An aspartate on a loop just past a helix is the most distinctive residue of this site, offering a negative charge beside the helix's leucine, tryptophan and arginine. The target is a PDZ domain-containing protein from a Chloroflexota bacterium, and the binder is a 122-residue nanobody. Every structure and every change in binding described here is computed, not measured.

Target sequence: MVGVEGMGYAISINFANSIIEQLITKGYVVRPWLGVALHSVNQWLALRYDLATDKGAFITNVASDSPADEAGLAPGDVIVGINDTEISTAEDLIQAIHSSQIDQVVKITFWRSDNKNITYATLAESPPP

Starting nanobody: QVQLAESGGGLVQAGGSLRLSCAASGRGFSDLPMGWFRQAPGKERDFVAGISSSGRQIIYADSVKGRFTITRDNYKNTLYLQMDSLKPEDTAVYYCKGNLRDRRTGREYDVWGQGTLVTVSS

Predicted starting complex, target first:
Amino acid sequence: MVGVEGMGYAISINFANSIIEQLITKGYVVRPWLGVALHSVNQWLALRYDLATDKGAFITNVASDSPADEAGLAPGDVIVGINDTEISTAEDLIQAIHSSQIDQVVKITFWRSDNKNITYATLAESPPP
Amino acid sequence: QVQLAESGGGLVQAGGSLRLSCAASGRGFSDLPMGWFRQAPGKERDFVAGISSSGRQIIYADSVKGRFTITRDNYKNTLYLQMDSLKPEDTAVYYCKGNLRDRRTGREYDVWGQGTLVTVSS
């Protein structure tokens, strides 16, 4: 048990040091980024836009030249999957992106009108705040 | 420009049924999400039921679930409200509403009918 605790503490210390170095050198923490503005689907949004799903992350905007833009995602799309993870809310997608790696290629499953589609996006560094 | 006109209101005994119609004139009915609202004397307009443009998404107020049915016929440009098991508290002026989007500006706005009176006697 001592070795496990020591290994756990070492991992935590290395992670904390990396964040501190980024704040000192850049002034912010860099995170994996897709480049979408999102709203969680609810019954009102589904009614308003005649959505084919009652769950997911509805794209309200796509940042120019973002991974999402390059992947062909557009406002009105509803993301319902990333890799093997089902997406029911905007928060689900945000958490999945932040648990991924910069430069990771992710499979995005999404609805556009009546069609379920797949695209691939290469996550980038988050832009400065 | 879309114009809406309700019909089918009247006097009915509690437990009875009525079917309201909302005829749309003008262009674009099949693109409109639609809804029914009601206003009892001295009260604000309350949501009753809504339906998406294709009809695949439907919402009911809790007070009417299981008793009212919203449908639409995009060929006839008509919205319907079948009201069953009517209660005195359902007495109100019933309005249909369409939510329009100005294609030129992207602005969204509501168009309302003039209303039809439903009176449910005990």

Numbering runs sequentially along each chain, not by an antibody scheme. Each round mutates the baseline, meaning the best nanobody so far, and is compared with it. Mutated residues always belong to the binder.

Problem: In CDR1, Pro33 rests against target Arg48. Does arginine in place of Pro33 improve binding?

Solution: No, it is predicted to make binding worse. Arg33 hydrogen-bonds to the backbone of target Arg48, but brings two positive charges together, and binder Asn99 loses its hydrogen bond to Arg48. Repulsion probably outweighs the new bond, so the baseline stays.

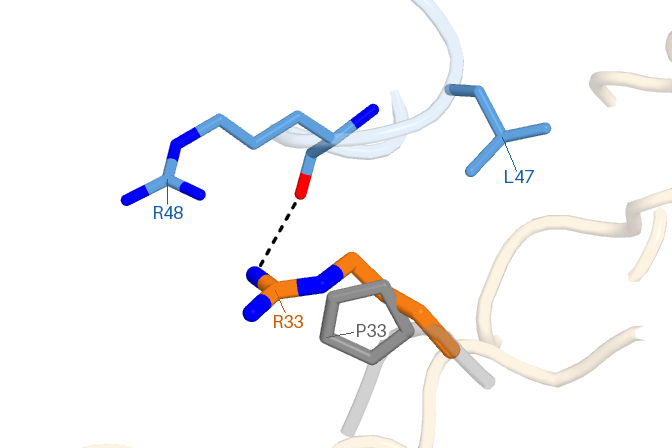
Arginine in place of Pro33 near target Leu47 and Arg48, with the old side chain gray, the new one orange and target residues blue. Dashes in these pictures mark polar contacts in a single prediction; the text goes by what most predictions agree on, which may be fewer bonds.

Problem: In CDR2, Gln57 lies against target Ala46 and Leu47 and hydrogen-bonds to the Leu51 backbone. How would you describe the impact of arginine in place of Gln57?

Solution: Strongly negative, the model suggests. No reliable bound arrangement emerges, so there are no contacts to explain the drop. Gln57 stays.

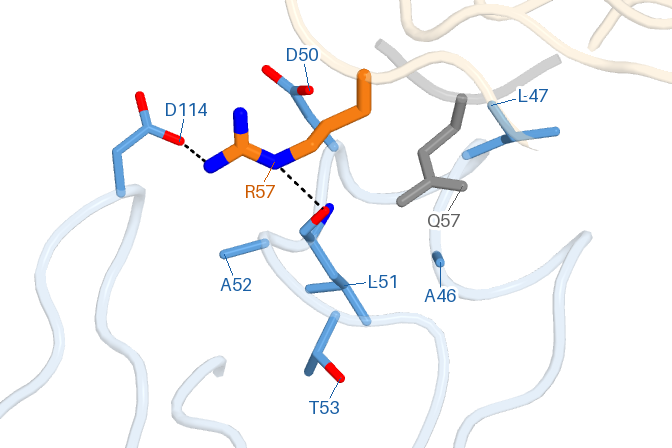
Arginine in place of Gln57, with target Ala46, Leu47, Asp50 and Leu51.

Problem: Gln57's CDR2 neighbor Ile59 covers target Gln43, Trp44 and Leu47. Does arginine in place of Gln57, with tyrosine in place of Ile59, improve binding, or is it a liability?

Solution: The pair is a predicted liability and is dropped. The nanobody shifts, with Arg57 forming salt bridges to target Asp50 and Asp114, and Tyr59 leaving Trp44 while reaching Ala46 and Asp54. Binder Phe47 also leaves Trp44, though Phe37 gains it, and binder Ser52 loses its hydrogen bond to Asp50. The new contacts apparently fail to repay those lost.

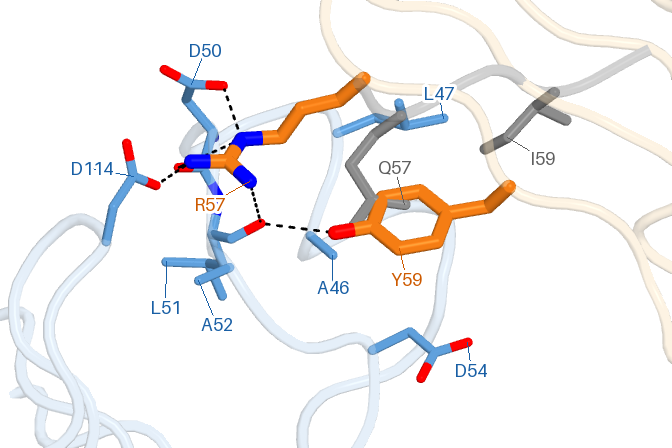
Arginine in place of Gln57 and tyrosine in place of Ile59, with target Leu47, Asp50, Asp54 and Asp114.

Problem: Gly50 of CDR2 only grazes target Leu47. How does binding shift, if at all, with alanine in place of Gly50?

Solution: It shifts upward in the prediction. The added methyl group settles against Leu47, probably filling a small gap beside that hydrophobic side chain. Binder Ala50 joins the baseline.

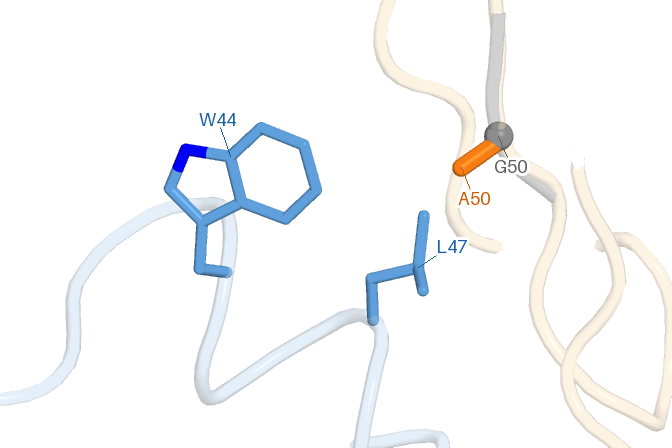
Alanine in place of Gly50, with target Trp44 and Leu47.

Problem: Ser52 of CDR2 touches target Leu47 and hydrogen-bonds to Asp50, while Gln57 meets Ala46, Leu47 and the Leu51 backbone. What is the expected outcome of glycine in place of Ser52 with arginine in place of Gln57?

Solution: Binding is likely impaired, and neither mutation is kept. Arg57 retains the glutamine's contacts and adds a bond to the target's Thr53 backbone. However, Gly52 hardly reaches Leu47, and binder positions 52, 53 and 54 each lose a hydrogen bond to Asp50. That loosened grip may explain the result, though the two mutations' effects cannot be separated.

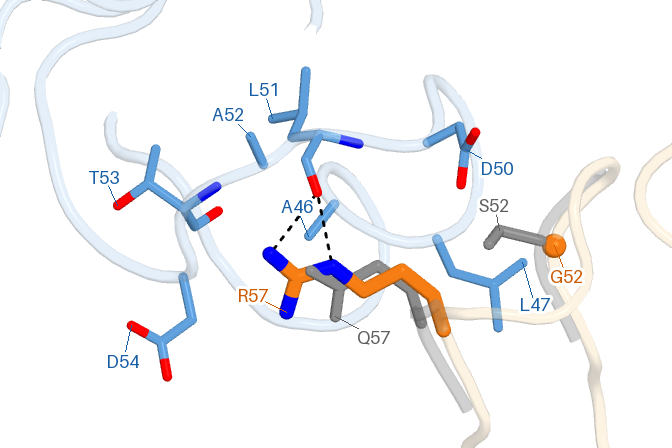
Glycine in place of Ser52 and arginine in place of Gln57, with target Leu47, Asp50, Leu51 and Thr53.

Problem: Pro33 now just brushes target Leu47 and Arg48, and Gln57 still meets Ala46, Leu47 and the Leu51 backbone. Which binds more strongly, the baseline or a variant with tyrosine in place of both Pro33 and Gln57?

Solution: The variant is predicted to be stronger, and both tyrosines enter the baseline. Tyr33 lies against Leu47 and Arg48. Tyr57 preserves the glutamine's contacts and adds packing on Asp50 and Leu51, although binder Arg56 slips off target Ala52. Broad, uncharged rings plausibly cover this surface better, but the credit belongs to the pair.

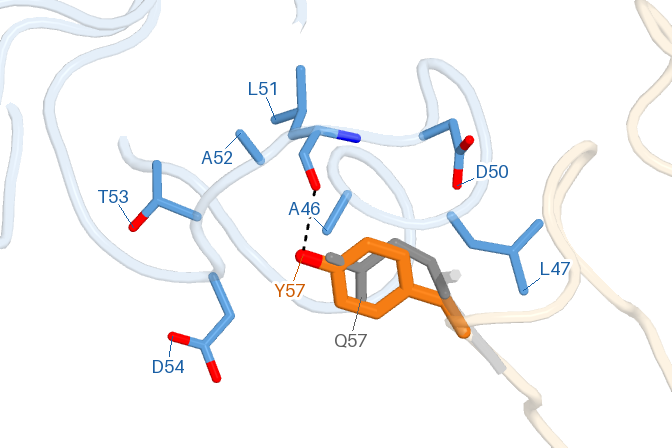
Tyrosine in place of Gln57, with target Ala46, Leu47, Asp50 and Leu51.

Problem: Ile59 spans target Gln43, Trp44 and Leu47. Does serine in place of Ile59 improve binding?

Solution: No, predicted binding worsens. Ser59 keeps only a faint contact with Leu47, and seems too short and polar to cover this largely hydrophobic patch. Ile59 stays.

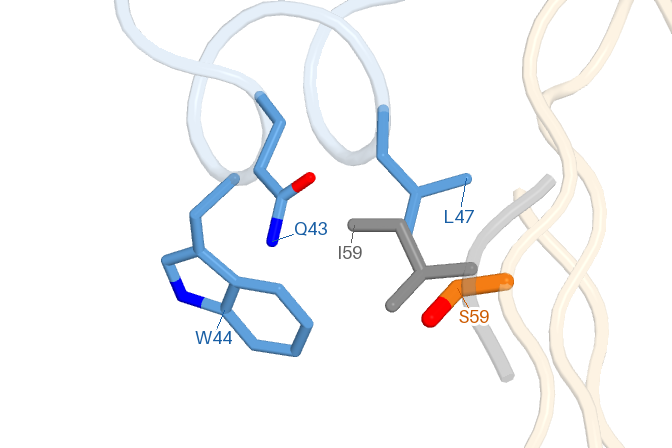
Serine in place of Ile59, with target Gln43, Trp44 and Leu47.

Problem: Ser52 sits against target Leu47 and Asp50, hydrogen-bonding to the latter. How would you describe the impact of alanine in place of Ser52?

Solution: Negligible, according to the model. Alanine gives up the hydrogen bond but still touches both residues, suggesting that fit matters more here than the hydroxyl. The baseline keeps serine.

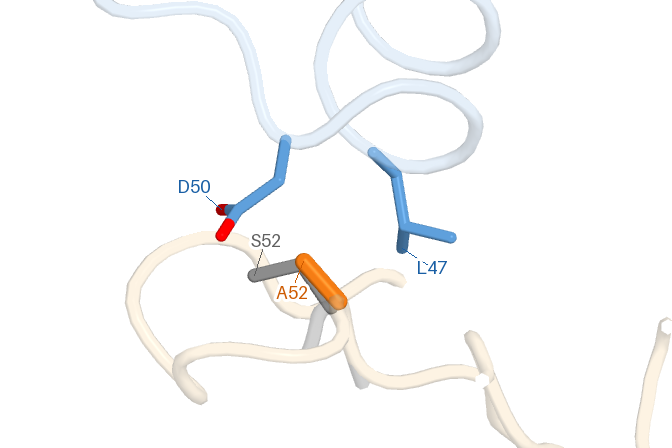
Alanine in place of Ser52, with target Leu47 and Asp50.

Problem: At that same spot against target Leu47 and Asp50, does arginine in place of Ser52 improve binding, or is it a liability?

Solution: It is a severe predicted liability and is discarded. The model finds no convincing complex. Although its charge complements Asp50, arginine may simply be too large for the space.

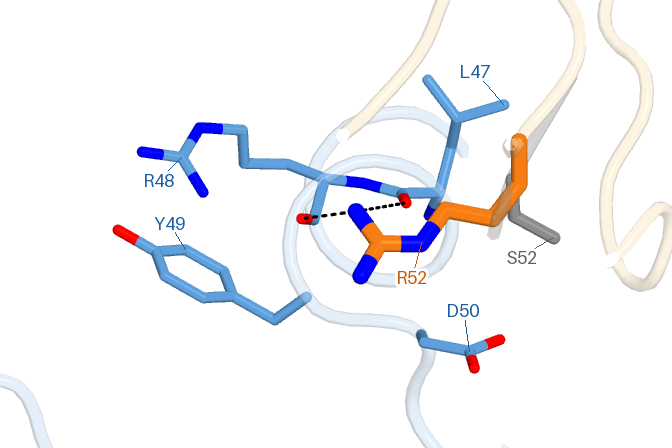
Arginine in place of Ser52, with target Leu47, Arg48, Tyr49 and Asp50.

Problem: Ser53 of CDR2 hydrogen-bonds to target Asp50, and Ile59 covers Gln43, Trp44 and Leu47. How does binding shift with lysine in place of Ser53 and alanine in place of Ile59?

Solution: Computed binding shifts downward, so the baseline stands. Lys53 touches Asp50 without a hydrogen bond or salt bridge, and Ala59 reaches only Trp44. Lost packing at 59 would echo the serine result there, but either mutation could contribute.

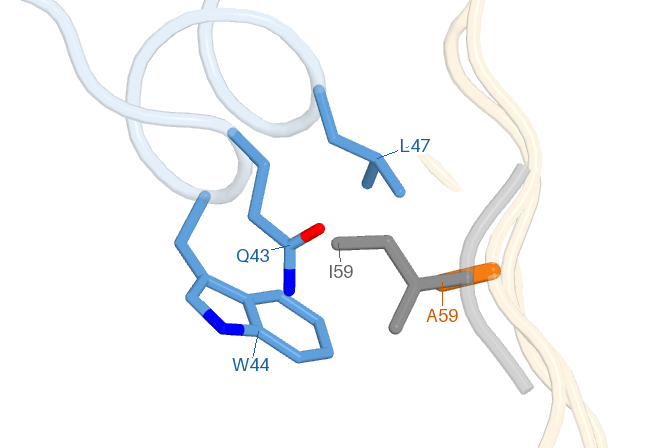
Alanine in place of Ile59, with target Gln43, Trp44 and Leu47.

Problem: Given Ser53's hydrogen bond to target Asp50, what is the expected outcome of histidine in place of Ser53?

Solution: Binding is likely comparable, and serine stays. His53 makes little contact with Asp50, while binder Arg56 gains a bond to the target's Leu51 backbone. The serine's bond appears dispensable, perhaps because its neighbors still hold Asp50.

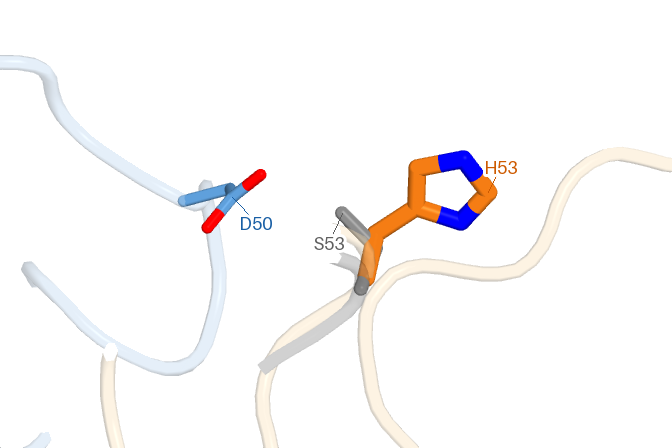
Histidine in place of Ser53, with target Asp50.

Problem: Ile51 of CDR2 skims target Leu47, while Tyr57 lies across Ala46, Leu47, Asp50 and Leu51. Which binds more strongly, the baseline or a variant with glutamate in place of Ile51 and alanine in place of Tyr57?

Solution: The baseline does, by prediction, and is retained. Glu51 remains marginal, and Ala57 touches only Ala46, losing the bond to the Leu51 backbone. Binder Arg56 gains contacts with target Leu51 and Ala52, apparently too little to compensate. The missing ring is a plausible cause, though glutamate could also unsettle the nanobody.

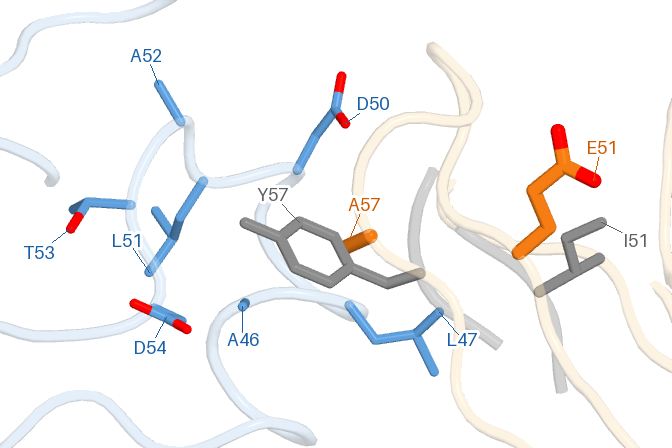
Glutamate in place of Ile51 and alanine in place of Tyr57, with target Ala46, Leu47, Asp50 and Leu51.

Problem: Ser52 nestles against target Leu47 and bonds to Asp50. Does glutamate in place of Ser52 improve binding?

Solution: No, predicted binding is far worse, with no dependable placement of the nanobody, so serine stays. Repulsion from Asp50 may contribute, but arginine also does badly here while alanine is tolerated, making size the likelier shared problem.

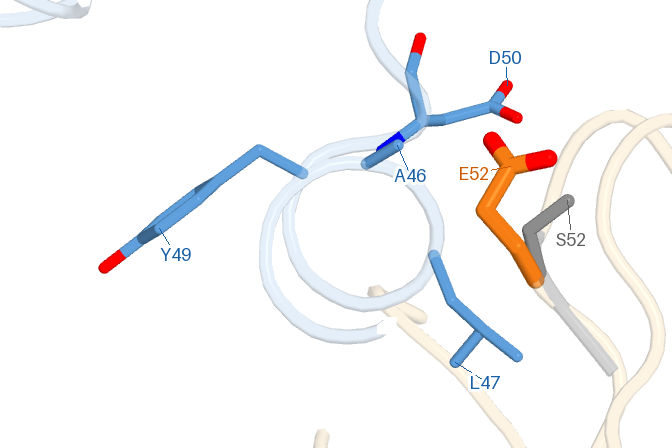
Glutamate in place of Ser52, overlaid on the baseline pose, with target Leu47 and Asp50.

Problem: In CDR3, Arg101 leans on target Tyr49. How would you describe the impact of tyrosine in place of Arg101?

Solution: Most likely negligible in the model, and Arg101 stays. Tyr101 makes no consistent target contact, while binder Arg56 gains a bond to the target's Leu51 backbone. The contact with Tyr49 probably contributes little.

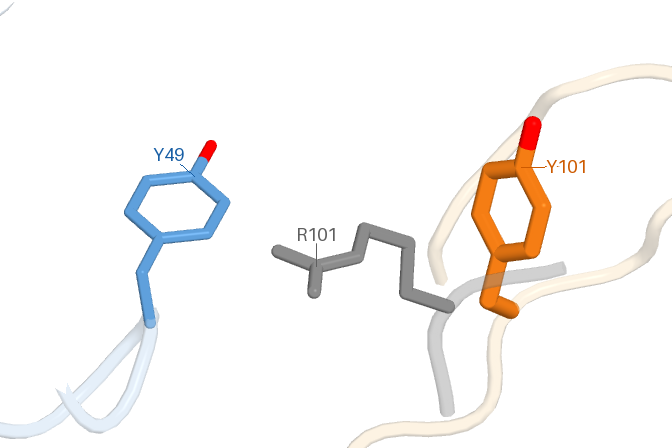
Tyrosine in place of Arg101, with target Tyr49.

Problem: Ser54 of CDR2 hydrogen-bonds to target Asp50 through both backbone and side chain. Does arginine in place of Ser54 improve binding, or is it a liability?

Solution: Neither; it is predicted to be neutral and is not adopted. Arg54 forms salt bridges with target Asp50 and Asp114, but the hydrogen bonds from Ser54 and neighboring Ser53 disappear. This looks like an even trade.

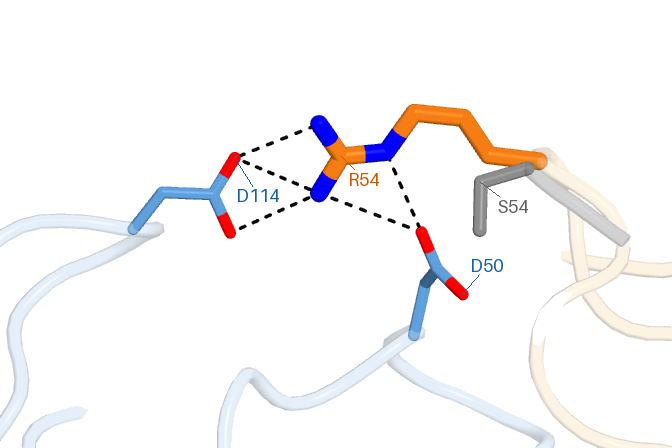
Arginine in place of Ser54, with target Asp50 and Asp114.

Problem: Ile59 rests on target Gln43, Trp44 and Leu47. How does binding shift with tyrosine in place of Ile59 as the only mutation?

Solution: It shifts sharply downward in the prediction, and Ile59 stays. Tyr59 touches Gln43 and Leu47, but both it and the binder's framework Phe47 lose Trp44. Binder Arg56 also loses its packing and backbone bond with Asp50. The ring seems too bulky, disturbing contacts beyond its own.

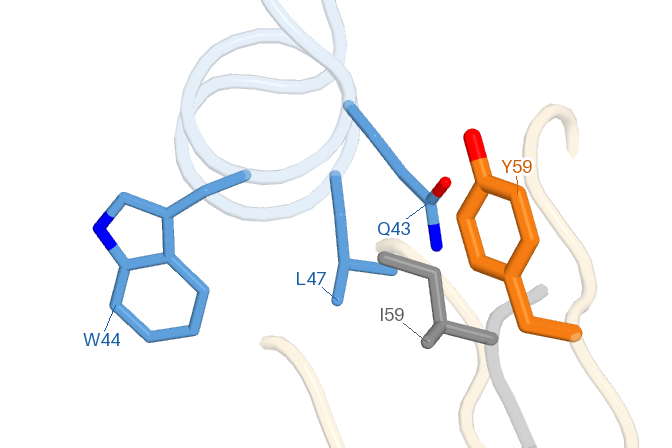
Tyrosine in place of Ile59, with target Gln43, Trp44 and Leu47.

Problem: Arg56 of CDR2 forms salt bridges with target Asp50 and Asp114, and Tyr57 covers Ala46, Leu47, Asp50 and Leu51. What is the expected outcome of glutamate in place of Arg56 with arginine in place of Tyr57?

Solution: Binding is likely much impaired, and neither mutation is kept. No trustworthy complex emerges. Glutamate would face two like-charged aspartates, but arginine at 57 also fares badly alone in an earlier baseline, so the charge reversal cannot take all the blame.

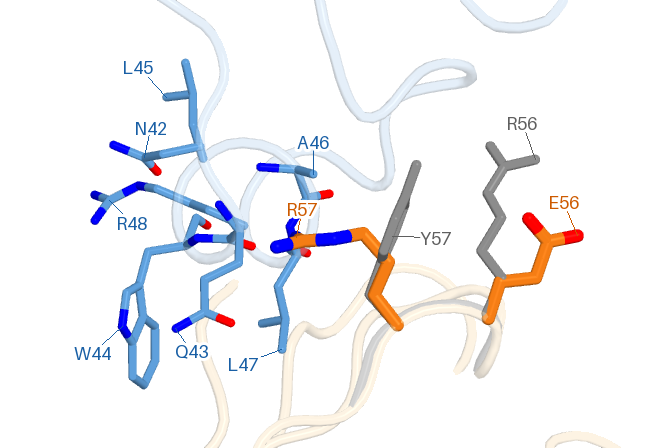
Glutamate in place of Arg56 and arginine in place of Tyr57, overlaid on the baseline pose, with target Trp44, Ala46, Leu47 and Arg48.

The best design overall carries Tyr33, Ala50 and Tyr57. It is predicted to bind better than the starting nanobody, and its interface is modelled with confidence.

Final nanobody: QVQLAESGGGLVQAGGSLRLSCAASGRGFSDLYMGWFRQAPGKERDFVAAISSSGRYIIYADSVKGRFTITRDNYKNTLYLQMDSLKPEDTAVYYCKGNLRDRRTGREYDVWGQGTLVTVSS

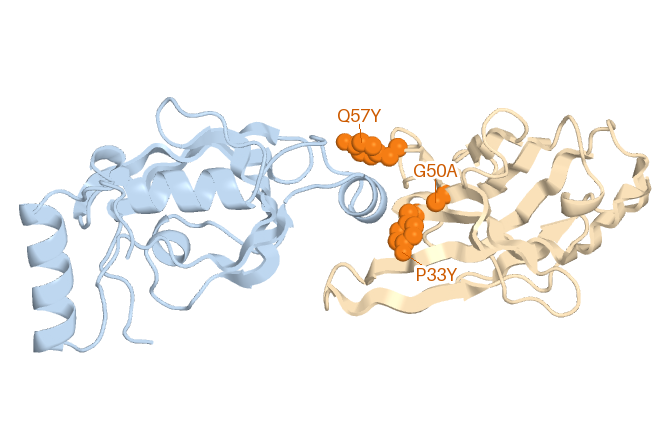
The final complex, with the target pale blue, the binder pale orange and side chains that differ from the start as orange spheres.

The predictions favor close, uncharged packing around target Leu47. That means alanine at binder position 50, tyrosines at 33 and 57 (supported as a pair), and the medium-sized hydrophobic Ile59, which shares target Trp44 with binder Phe47. Position 52 needs a small side chain, serine or alanine.

Around that core, the favored design pairs binder Arg56 with target Asp50 and Asp114, and binder Glu108 with target Arg48 and Tyr49, though neither binder residue is tested alone. Binder Ser53 and Ser54 bond to Asp50 but, like Arg101, each tolerates a substitution. The predictions argue against arginine at 33 or 57, long charged side chains at 52, and either shrinking Ile59 or enlarging it to tyrosine.